Antibody variants against a Pediococcus HAD family hydrolase

The surface this antibody covers on its target, a HAD family hydrolase from Pediococcus, is made of several helical stretches and the loops beside them, with a mix of charged, polar and nonpolar side chains. The binder is an Fv, the paired variable domains of a heavy chain (HC) and a light chain (LC). All structures and outcomes here are computed predictions about the interface, and no experiment backs them.

Target sequence: MTKYKVALFDLDNTLLKTEDASVAALTYALNQDGVEVTPQAIVELMGLPGIDMARELGSSNPAKTIDIFNERINQEVDLIKEYDGIDEMFAGLRELGIEYGIVTSKLRRVFDDEMRSFPKIRAIEKVVLSDDTKKHKPHADPIEFGMQKYFPKLNRADVIYVGDSLFDMQSAHAAGVDFANAGWGAIPANDFSEAEYILKTPTDLLEIVK

Starting Fv: VH: QVQLQESGPGLVKPSETLSLTCTVSGFSIDYFDLHWVRQAPGKGLEWLGVIDFAGKTYYNTPFTSRLTISVDTSKNQFSLKLSSVTAADTAVYYCARENIQALRHWGQGTLVTVSS VL: EIVLTQSPDFQSVTPKEKVTITCRASQSVRNSLHWYQQKPDQSPKLLIKHAKYLLSGIPSRFSGSGSGTDFTLTINSLEAEDAATYYCQQNRRKPYTFGQGTKLEIK

A model of the two together, with the target as the first chain:
């Protein structure tokens, strides 16, 4: 008799620490357009859709910049790491009988390439990718698609979404689901006071879902 | 490149409706929260309201009965209507985009004078 | 409604001096306090978000501090181009509010 039956997770900076890889790849991609940026300028904009990030950073062709970024990110995989406590969190969720899945803004190709290095996350079968919906975060569409596809008989009250960004929180609330902020990956300056939960470590989720 | 540009009549008669449009470029308007702020001549900034990415509006208390903010995603525009204006509504009107909880991008502003 | 009170309202300053502007909130805004610079006949420009996070492209002579109800904007070595009006703004609770402004002039 748990409070939630399903936990849905963002991938970047929630399950995998990807900030350094994303900064490296986007710096490279912008340099191909003749745009110089600092890591700080990129980090300030994290949470925006990738095309909007590229545009705000001064790309003359944001779609091309993001294509280059998506190809380059696979060469930065050495900078991607699992967070401490994620394995224990998933083990605890299984013990409690709570199902879980991924809802991410990554494209299928990028996800498949990156997950070769992370077999425990690759084994998660219930995944929603950017390719699956027309509208993306902060819209409800990715979470609603995941619920309809994988959990069509559950109520929105049975689902919690775990993410690190303000776009994750907005998407969850637009879908009518509770949000838990992944504090281990969140930018400290962002205000998550409207989140139902703010987690310090991944295993803190286990106390929330009971 | 993110840009916002206010447009509309510079002169409005008392008791009529002030109507302004903000045309945006460089981003998808329905992914962001969009604000109106004004500044009376020689005075400080006054927040008027916001329309969020889902189309929900929030207005500053003095304006709840007179202010309408709306969006037209097909034109990449959002607008302000302020009814029953008086000389006190004479101001420079700014549109702005919220960027991760702060107003990073602003239009150039447009002066609206309320005078008979 | 959260009232933001800035101090001073006006200051005439010599270049290279340190300038301190304060903003006091009538109730806690946590770190949801932002600083804007507005030069004559220009739109406001975001300098600092969330009390102390300096935006890229803003000179390092600008800094912010504080949390809760008491906040400070500091200009460590004033430049002539810093002559402007400075506003604090909170977005912790709607309606969002601005301070009344602090005008800096060069002597």
């Amino acid at each position: 008799m748990t409070k939630y039956k399903v936990a849905l997770f963002d991938l970047d900076n929630t399950l995998l620490k990807t900030e350094d890889a994303s900064v490296a790849a986007l710096t490279y991609a912008l340099n191909q357009d003749g745009v110089e940026v600092t890591p700080q300028a990129i980090v300030e904009l994290m949470g925006l859709p990738g095309i909007d990030m590229a545009r705000e950073l001064g790309s003359s062709n944001p779609a091309k910049t993001i294509d280059i970024f998506n190809e380059r990110i696979n060469q930065e995989v050495d900078l991607i790491k699992e967070y401490d406590g994620i394995d224990e969190m998933f083990a605890g969720l299984r013990e409690l009988g709570i199902e879980y899945g991924i809802v991410t803004s990554k494209l299928r190709r990028v996800f498949d390439d990156e997950m070769r290095s992370f077999p425990k996350i690759r084994a998660i079968e219930k995944v929603v990718l950017s390719d699956d919906t027309k509208k993306h975060k902060p819209h409800a569409d990715p979470i609603e698609f995941g619920m309809q596809k994988y959990f069509p008989k559950l109520n929105r009250a049975d689902v919690i979404y775990v993410g690190d960004s303000l776009f994750d929180m907005q998407s969850a609330h637009a879908a009518g689901v509770d949000f838990a902020n992944a504090g281990w990956g969140a930018i400290p300056a962002n205000d998550f006071s409207e989140a139902e939960y703010i987690l310090k470590t991944p295993t803190d989720l286990l106390e929330i879902v009971k | 490149q993110v840009q916002l540009q206010e447009s509309g009549p510079g002169l409005v008669k008392p008791s009529e409706t002030l109507s302004l449009t903000c045309t945006v470029s460089g981003f998808s308007i329905d992914y962001f929260d969009l604000h109106w702020v004004r500044q009376a001549p020689g005075k400080g900034l006054e927040w008027l309201g916001v329309i969020d990415f889902a189309g929900k509006t929030y207005y500053n208390t003095p304006f709840t009965s007179r202010l309408t903010i709306s969006v037209d995603t097909s034109k990449n525009q959002f607008s302000l209507k302020l009814s029953s204006v008086t000389a006190a509504d004479t101001a420079v009107y700014y549109c702005a985009r919220e960027n991760i909880q702060a107003l990073r991008h602003w239009g150039q502003g447009t002066l609206v004078t309320v005078s008979s | 409604e959260i009232v933001l009170t800035q101090s001073p309202d006006f200051q005439s300053v010599t270049p290279k001096e340190k300038v301190t502007i304060t903003c006091r909130a009538s109730q806690s805004v946590r770190n949801s306090l932002h600083w804007y610079q507005q030069k004559p006949d220009q739109s406001p420009k975001l300098l600092i978000k969330h009390a102390k996070y300096l935006l890229s492209g803003i000179p390092s002579r600008f800094s912010g501090s504080g949390s809760g109800t008491d906040f400070t904007l500091t200009i460590n070595s004033l430049e002539a181009e810093d002559a402007a009006t400075y506003y604090c703004q909170q977005n912790r609770r709607k309606p969002y509010t601005f301070g009344q402004g602090t005008k800096l002039e060069i002597k």

Numbering runs sequentially along each chain and follows no antibody scheme. Binder residues carry HC or LC, and residues without either label belong to the target. The starting Fv has no reliable predicted placement on the hydrolase. Each design is built on the best design so far and compared with it.

The first design makes the edit HC N99L and is far superior to the start by the score. The Fv now takes up a defined position, with HC Leu99 in CDR-H3 resting against the target's Leu48 and Glu56. Asparagine has a polar amide that is costly to bury without hydrogen bond partners, whereas leucine can sit comfortably against another leucine and the carbon stem of a glutamate. That is a plausible reason for the gain, though the start offers no dependable contacts to compare. The edit is carried forward.

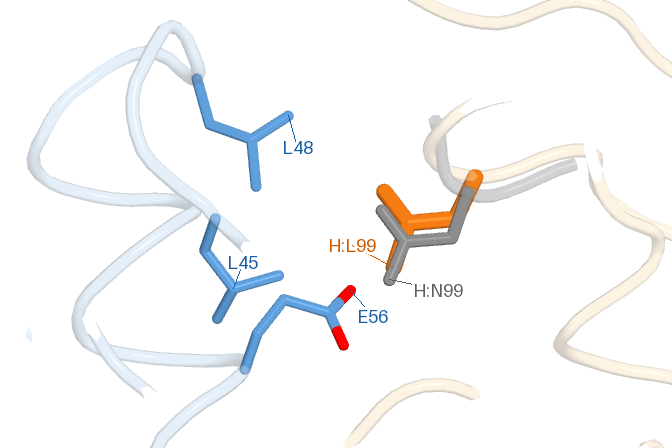
HC N99L with the old side chain in gray, the new one in orange, and target residues Leu45, Leu48 and Glu56 in blue. Here and below, any dashes link polar atoms that lie close in one sampled model; the description keeps to bonds found in a majority of the models.

Next comes HC Y31G, which is expected to hurt a great deal. HC Tyr31 in CDR-H1 lies along the target loop from His136 to His139 and hydrogen bonds to the backbone of His136. With glycine there, the complex can no longer be placed with confidence. Glycine leaves no side chain to cover the loop and also makes the CDR more flexible, and either effect could contribute. The tyrosine stays.

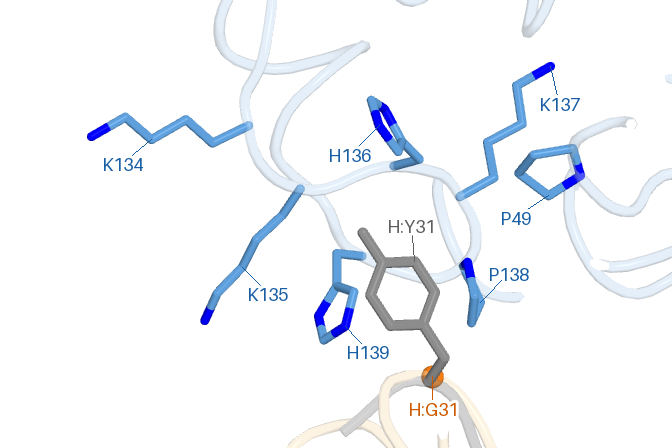
HC Y31G beside target Pro49 and the loop from Lys134 to His139.

Pairing HC F32D with LC H50A gives a design that is far inferior by the score. Beforehand, HC Phe32 touches Leu48, and LC His50 in CDR-L2 touches Ala189. Afterwards there is no trustworthy binding mode. A carboxylate next to a leucine is a likely liability, and alanine may be too short to do the histidine's job, but the damage cannot be divided between the two edits. Neither is kept.

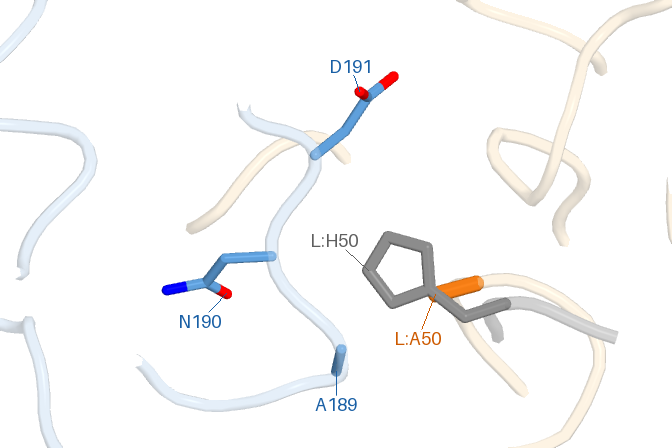
LC H50A with target Ala189, Asn190 and Asp191.

HC F32V together with HC R97Q is expected to hurt. HC Val32 loses the contact that phenylalanine makes with Leu48, and HC Gln97 in CDR-H3 loses the arginine's salt bridge to Glu56. Neither new residue holds a steady contact with the target, presumably because valine lacks the reach and glutamine the charge. HC Phe27 picks up a contact with Asp52, which does not make up the difference. Either loss could be responsible, and both edits are dropped.

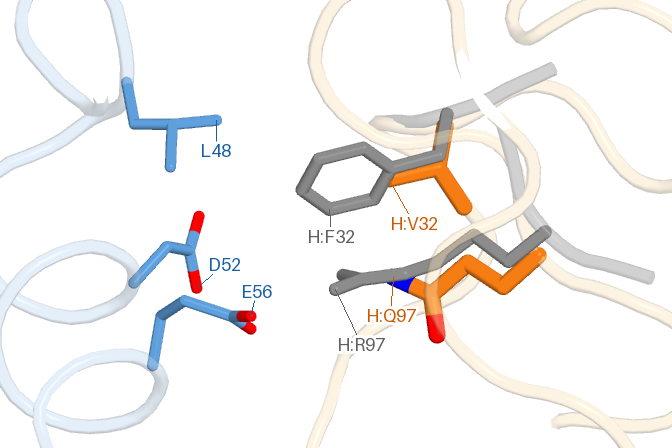
HC F32V and HC R97Q with target Leu48, Asp52 and Glu56.

In CDR-H2, the edit HC F53L is far inferior by the score. The ring of HC Phe53 spans two parts of the target, meeting Pro138 and His139 on the loop and Gln170 and Ala174 on a helix. Leucine keeps only Pro138. Elsewhere, HC Leu99 shifts from Leu48 to Leu45. Since leucine is also hydrophobic, this site seems to need the length and flat face of the ring as well. The phenylalanine is retained.

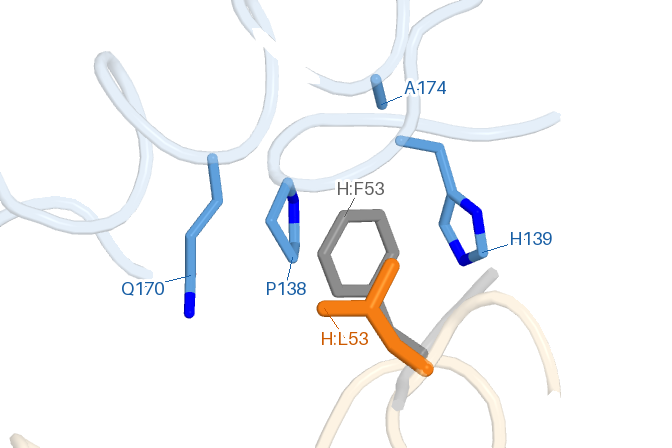
HC F53L among target Pro138, His139, Gln170 and Ala174.

A design with LC K94H and LC Y96F, both in CDR-L3, comes out about level by the score. Neither position has a lasting contact with the target before or after, so trading a lysine for histidine and removing a hydroxyl probably changes little that the hydrolase can sense. The best design so far still carries only HC N99L.

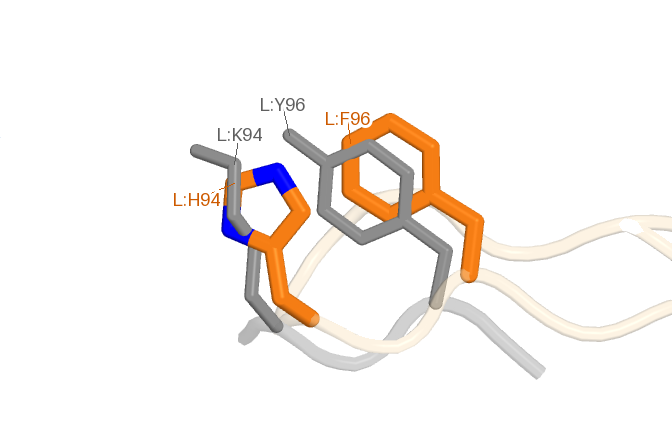
LC K94H and LC Y96F, with no target residue near enough to be drawn.

LC N31K, in CDR-L1, is expected to make little difference. LC Asn31 hydrogen bonds to the backbone of Ala189. The longer lysine bonds to the backbones of Pro188 and Asn190 and lies against Asp191. LC His50 also gains contact with Asn190 and Asp191, while LC Arg92 loses a hydrogen bond to Ser193. This looks like one set of polar contacts exchanged for another of similar worth, and the edit is not adopted.

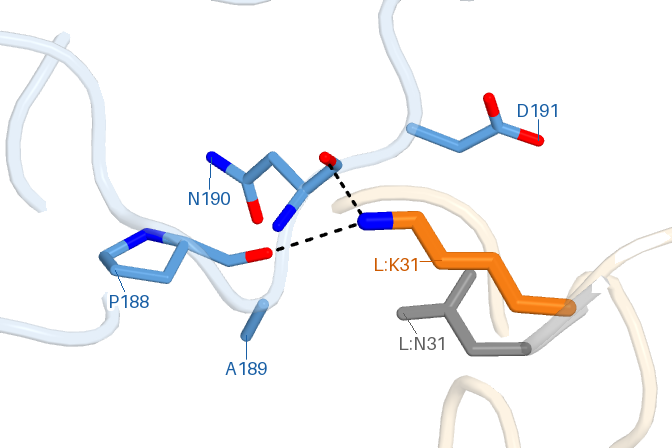
LC N31K next to target Pro188, Ala189, Asn190 and Asp191.

The combination of HC F32Y and LC Y53F is expected to help. HC Tyr32 keeps the ring contact with Leu48, adds contacts with Asp52 and Phe167, and hydrogen bonds to Asp52. In CDR-L2, LC Phe53 sits against Ala189 just as the tyrosine does. The contacts point to the HC edit, whose hydroxyl suits a spot where nonpolar surface borders an acid, but no design separates the two. Both edits go into the new best design so far.

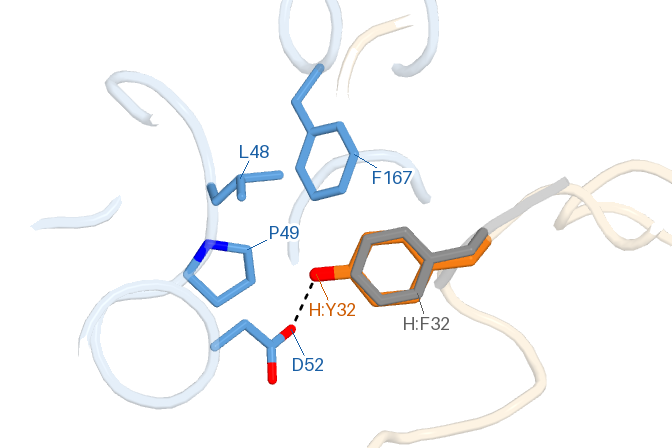
HC F32Y with target Leu48, Pro49, Asp52 and Phe167.

With HC F53Q and LC H50Y, the design is inferior by the score. HC Gln53 still touches Pro138 and Gln170 and hydrogen bonds to their backbones, but it gives up His139 and Ala174. LC Tyr50 keeps Ala189 and adds packing and a hydrogen bond with Asn190. Nearby, LC Asn31 gains contact with Ala189 as LC Phe53 loses it. The new hydrogen bonds may be poor payment for the HC ring, which would agree with the leucine result, although the LC edit could share the blame. Both are set aside.

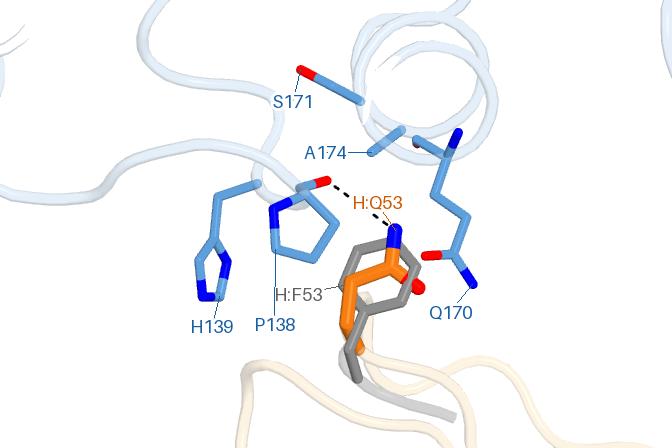
HC F53Q with target Pro138, His139, Gln170, Ser171 and Ala174.

LC S32Y plus LC F53L is expected to hurt badly. LC Ser32 in CDR-L1 hydrogen bonds to Asp191, and tyrosine keeps that bond while also leaning on the aspartate. LC Leu53 only grazes Glu44 and Ala189, where phenylalanine rests properly on Ala189. Weaker packing there is one candidate cause, and the bulk of a tyrosine in a serine's place is another. These modest contact changes do not fully explain so large a drop. Neither edit is carried on.

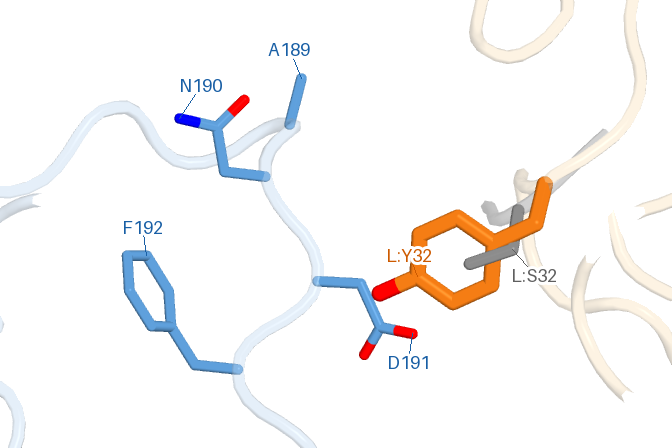
LC S32Y beside target Ala189, Asn190, Asp191 and Phe192.

Back in CDR-H3, HC I100F is superior by the score. HC Ile100 reaches only Leu48, while phenylalanine touches Glu44, Leu45, Leu48, Leu166 and Phe167. The larger ring appears to fill a mostly hydrophobic patch formed by separate stretches of the target chain. The surroundings adjust too. HC Val2 meets Glu56, the salt bridge from HC Arg97 to Glu56 is present again, and LC Lys49 meets Ala189. In exchange, HC Gly26 loses its backbone hydrogen bond to Arg55, and HC Tyr32 lets go of Asp52. This becomes the best design so far.

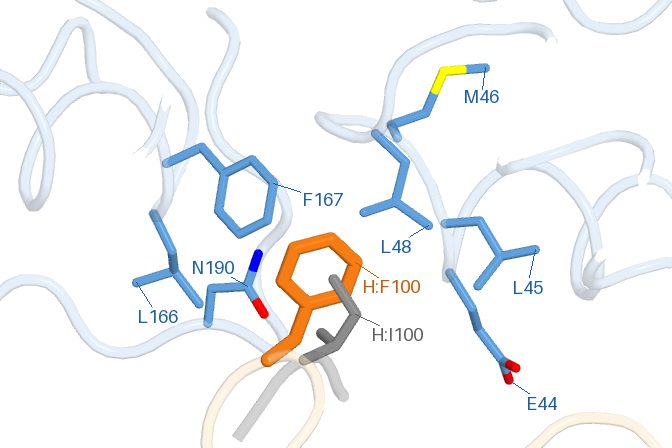
HC I100F with target Glu44, Leu45, Leu48, Leu166 and Phe167.

At the same position, HC F100P is expected to hurt. Of the patch that phenylalanine covers, proline reaches only Leu166. The hydrogen bonds from HC Gly26 to Arg55 and from HC Tyr32 to Asp52 return, and HC Leu99 touches Glu56, without restoring the predicted binding. Proline may also constrain the loop, but taken with isoleucine it suggests that covering this patch is worth more than those polar contacts. HC Phe100 stays.

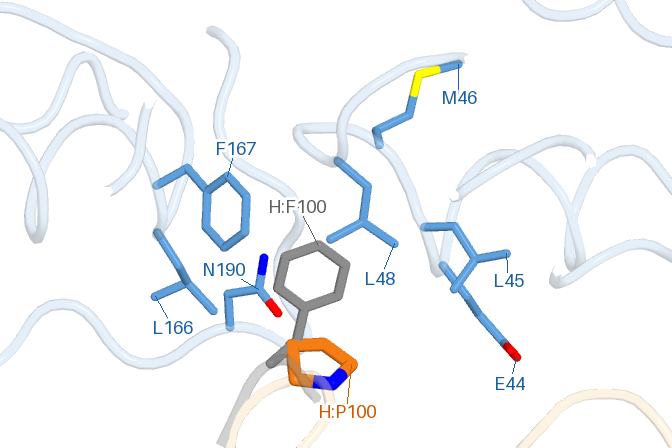
HC F100P near target Glu44, Leu45, Leu48, Leu166 and Phe167.

The design carrying HC Y31Q is inferior by the score. Glutamine hydrogen bonds to the backbone of Lys137 and touches Pro138, while tyrosine bonds to the backbone of His136 and lies along the whole stretch through His139. Unlike the glycine design, this one keeps a defined placement. Both results fit the idea that the loop favors a broad ring, which a slim polar side chain replaces only in part. The edit is dropped.

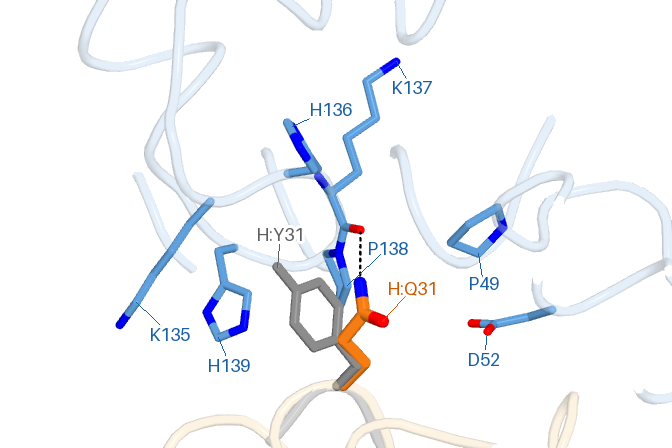
HC Y31Q alongside target His136, Lys137, Pro138 and His139.

LC L54I leaves the score essentially unchanged. This CDR-L2 residue hydrogen bonds to Gln40 through its own backbone, and isoleucine does so just as leucine does. A swap between similar side chains would not be expected to disturb a main-chain contact. The best design so far keeps its leucine.

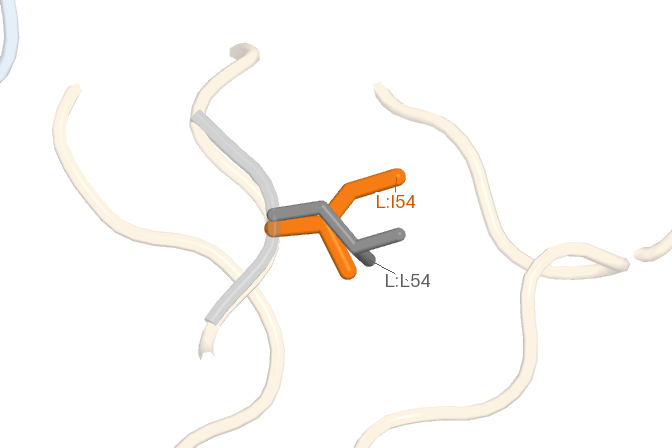
LC L54I, shown with no target residue close enough to draw.

HC D30E, in CDR-H1, is expected neither to help nor to hurt. Aspartate and glutamate make the same hydrogen bond from their backbone to His139, so the extra methylene adds nothing evident. The neighboring HC Tyr31 loses its hydrogen bond to His136 and its contact with Lys137 at no clear cost, which hints that the rest of its ring packing matters more. The aspartate remains.

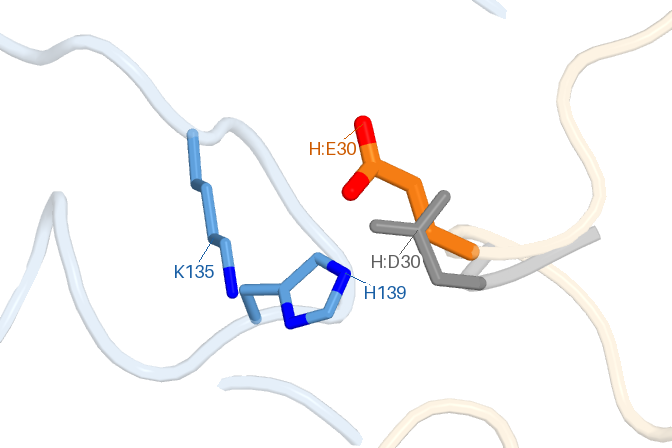
HC D30E with target Lys135 and His139.

The edit LC F53V gives a design that is inferior by the score. LC Phe53 now rests on both Pro188 and Ala189, whereas valine just brushes Ala189. Other contacts go as well: HC Val2 with Glu56, HC Phe100 with Leu166, and LC Lys49 with Ala189. Hydrogen bonds appear from HC Gly26 to Arg55, HC Tyr32 to Asp52, and LC Asn31 to the Ala189 backbone, but they do not compensate. Tyrosine and phenylalanine both pack here while leucine and valine hardly do, so a ring seems the better match for this loop. The edit is not kept.

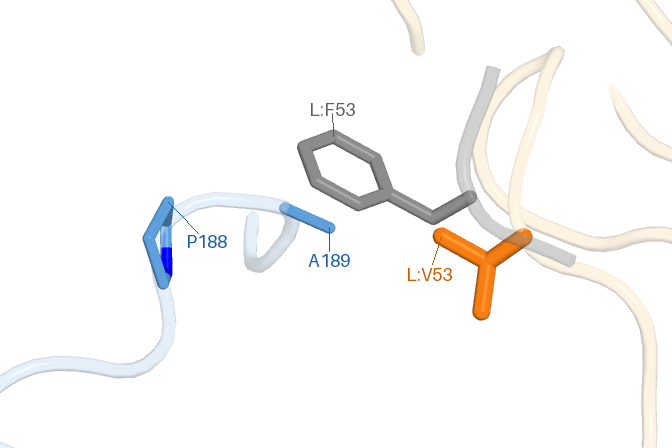
LC F53V with target Pro188 and Ala189.

The best design overall carries HC F32Y, HC N99L, HC I100F and LC Y53F. It is far superior to the start by the score, and its interface is predicted with confidence.

Final Fv: VH: QVQLQESGPGLVKPSETLSLTCTVSGFSIDYYDLHWVRQAPGKGLEWLGVIDFAGKTYYNTPFTSRLTISVDTSKNQFSLKLSSVTAADTAVYYCARELFQALRHWGQGTLVTVSS VL: EIVLTQSPDFQSVTPKEKVTITCRASQSVRNSLHWYQQKPDQSPKLLIKHAKFLLSGIPSRFSGSGSGTDFTLTINSLEAEDAATYYCQQNRRKPYTFGQGTKLEIK

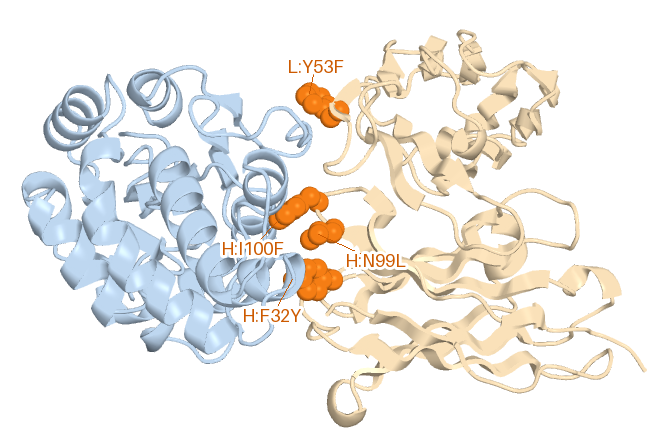
The whole final complex, with the target in pale blue, the binder in pale orange, and the side chains that differ from the start as orange spheres.

For this target, the predictions favor aromatic rings at the main contact points. The clearest cases are HC Phe100 on the patch around Leu45, Leu48, Leu166 and Phe167, HC Tyr31 along His136 to His139, and HC Phe53 between that loop and the helix bearing Gln170 and Ala174. LC Phe53 plays a similar part on Pro188 and Ala189. A ring at HC position 32 beside Leu48 also looks favored, though all the evidence comes from paired edits. At HC position 99, leucine is strongly preferred to asparagine, even though it holds no steady target contact in the final model.

Polar contacts surround those rings. HC Arg97 pairs with Glu56 and LC Arg92 with Glu194, while HC Gln101, LC Lys49 and LC His50 engage the loop from Ala189 to Asp191. They are reasonable to preserve, but none is tested by itself. The edits tried at HC position 30 and LC positions 31, 54, 94 and 96 are tolerated without benefit. What the predictions disfavor is replacing an interface ring with a smaller aliphatic, polar or charged residue, even when the resulting design gains hydrogen bonds.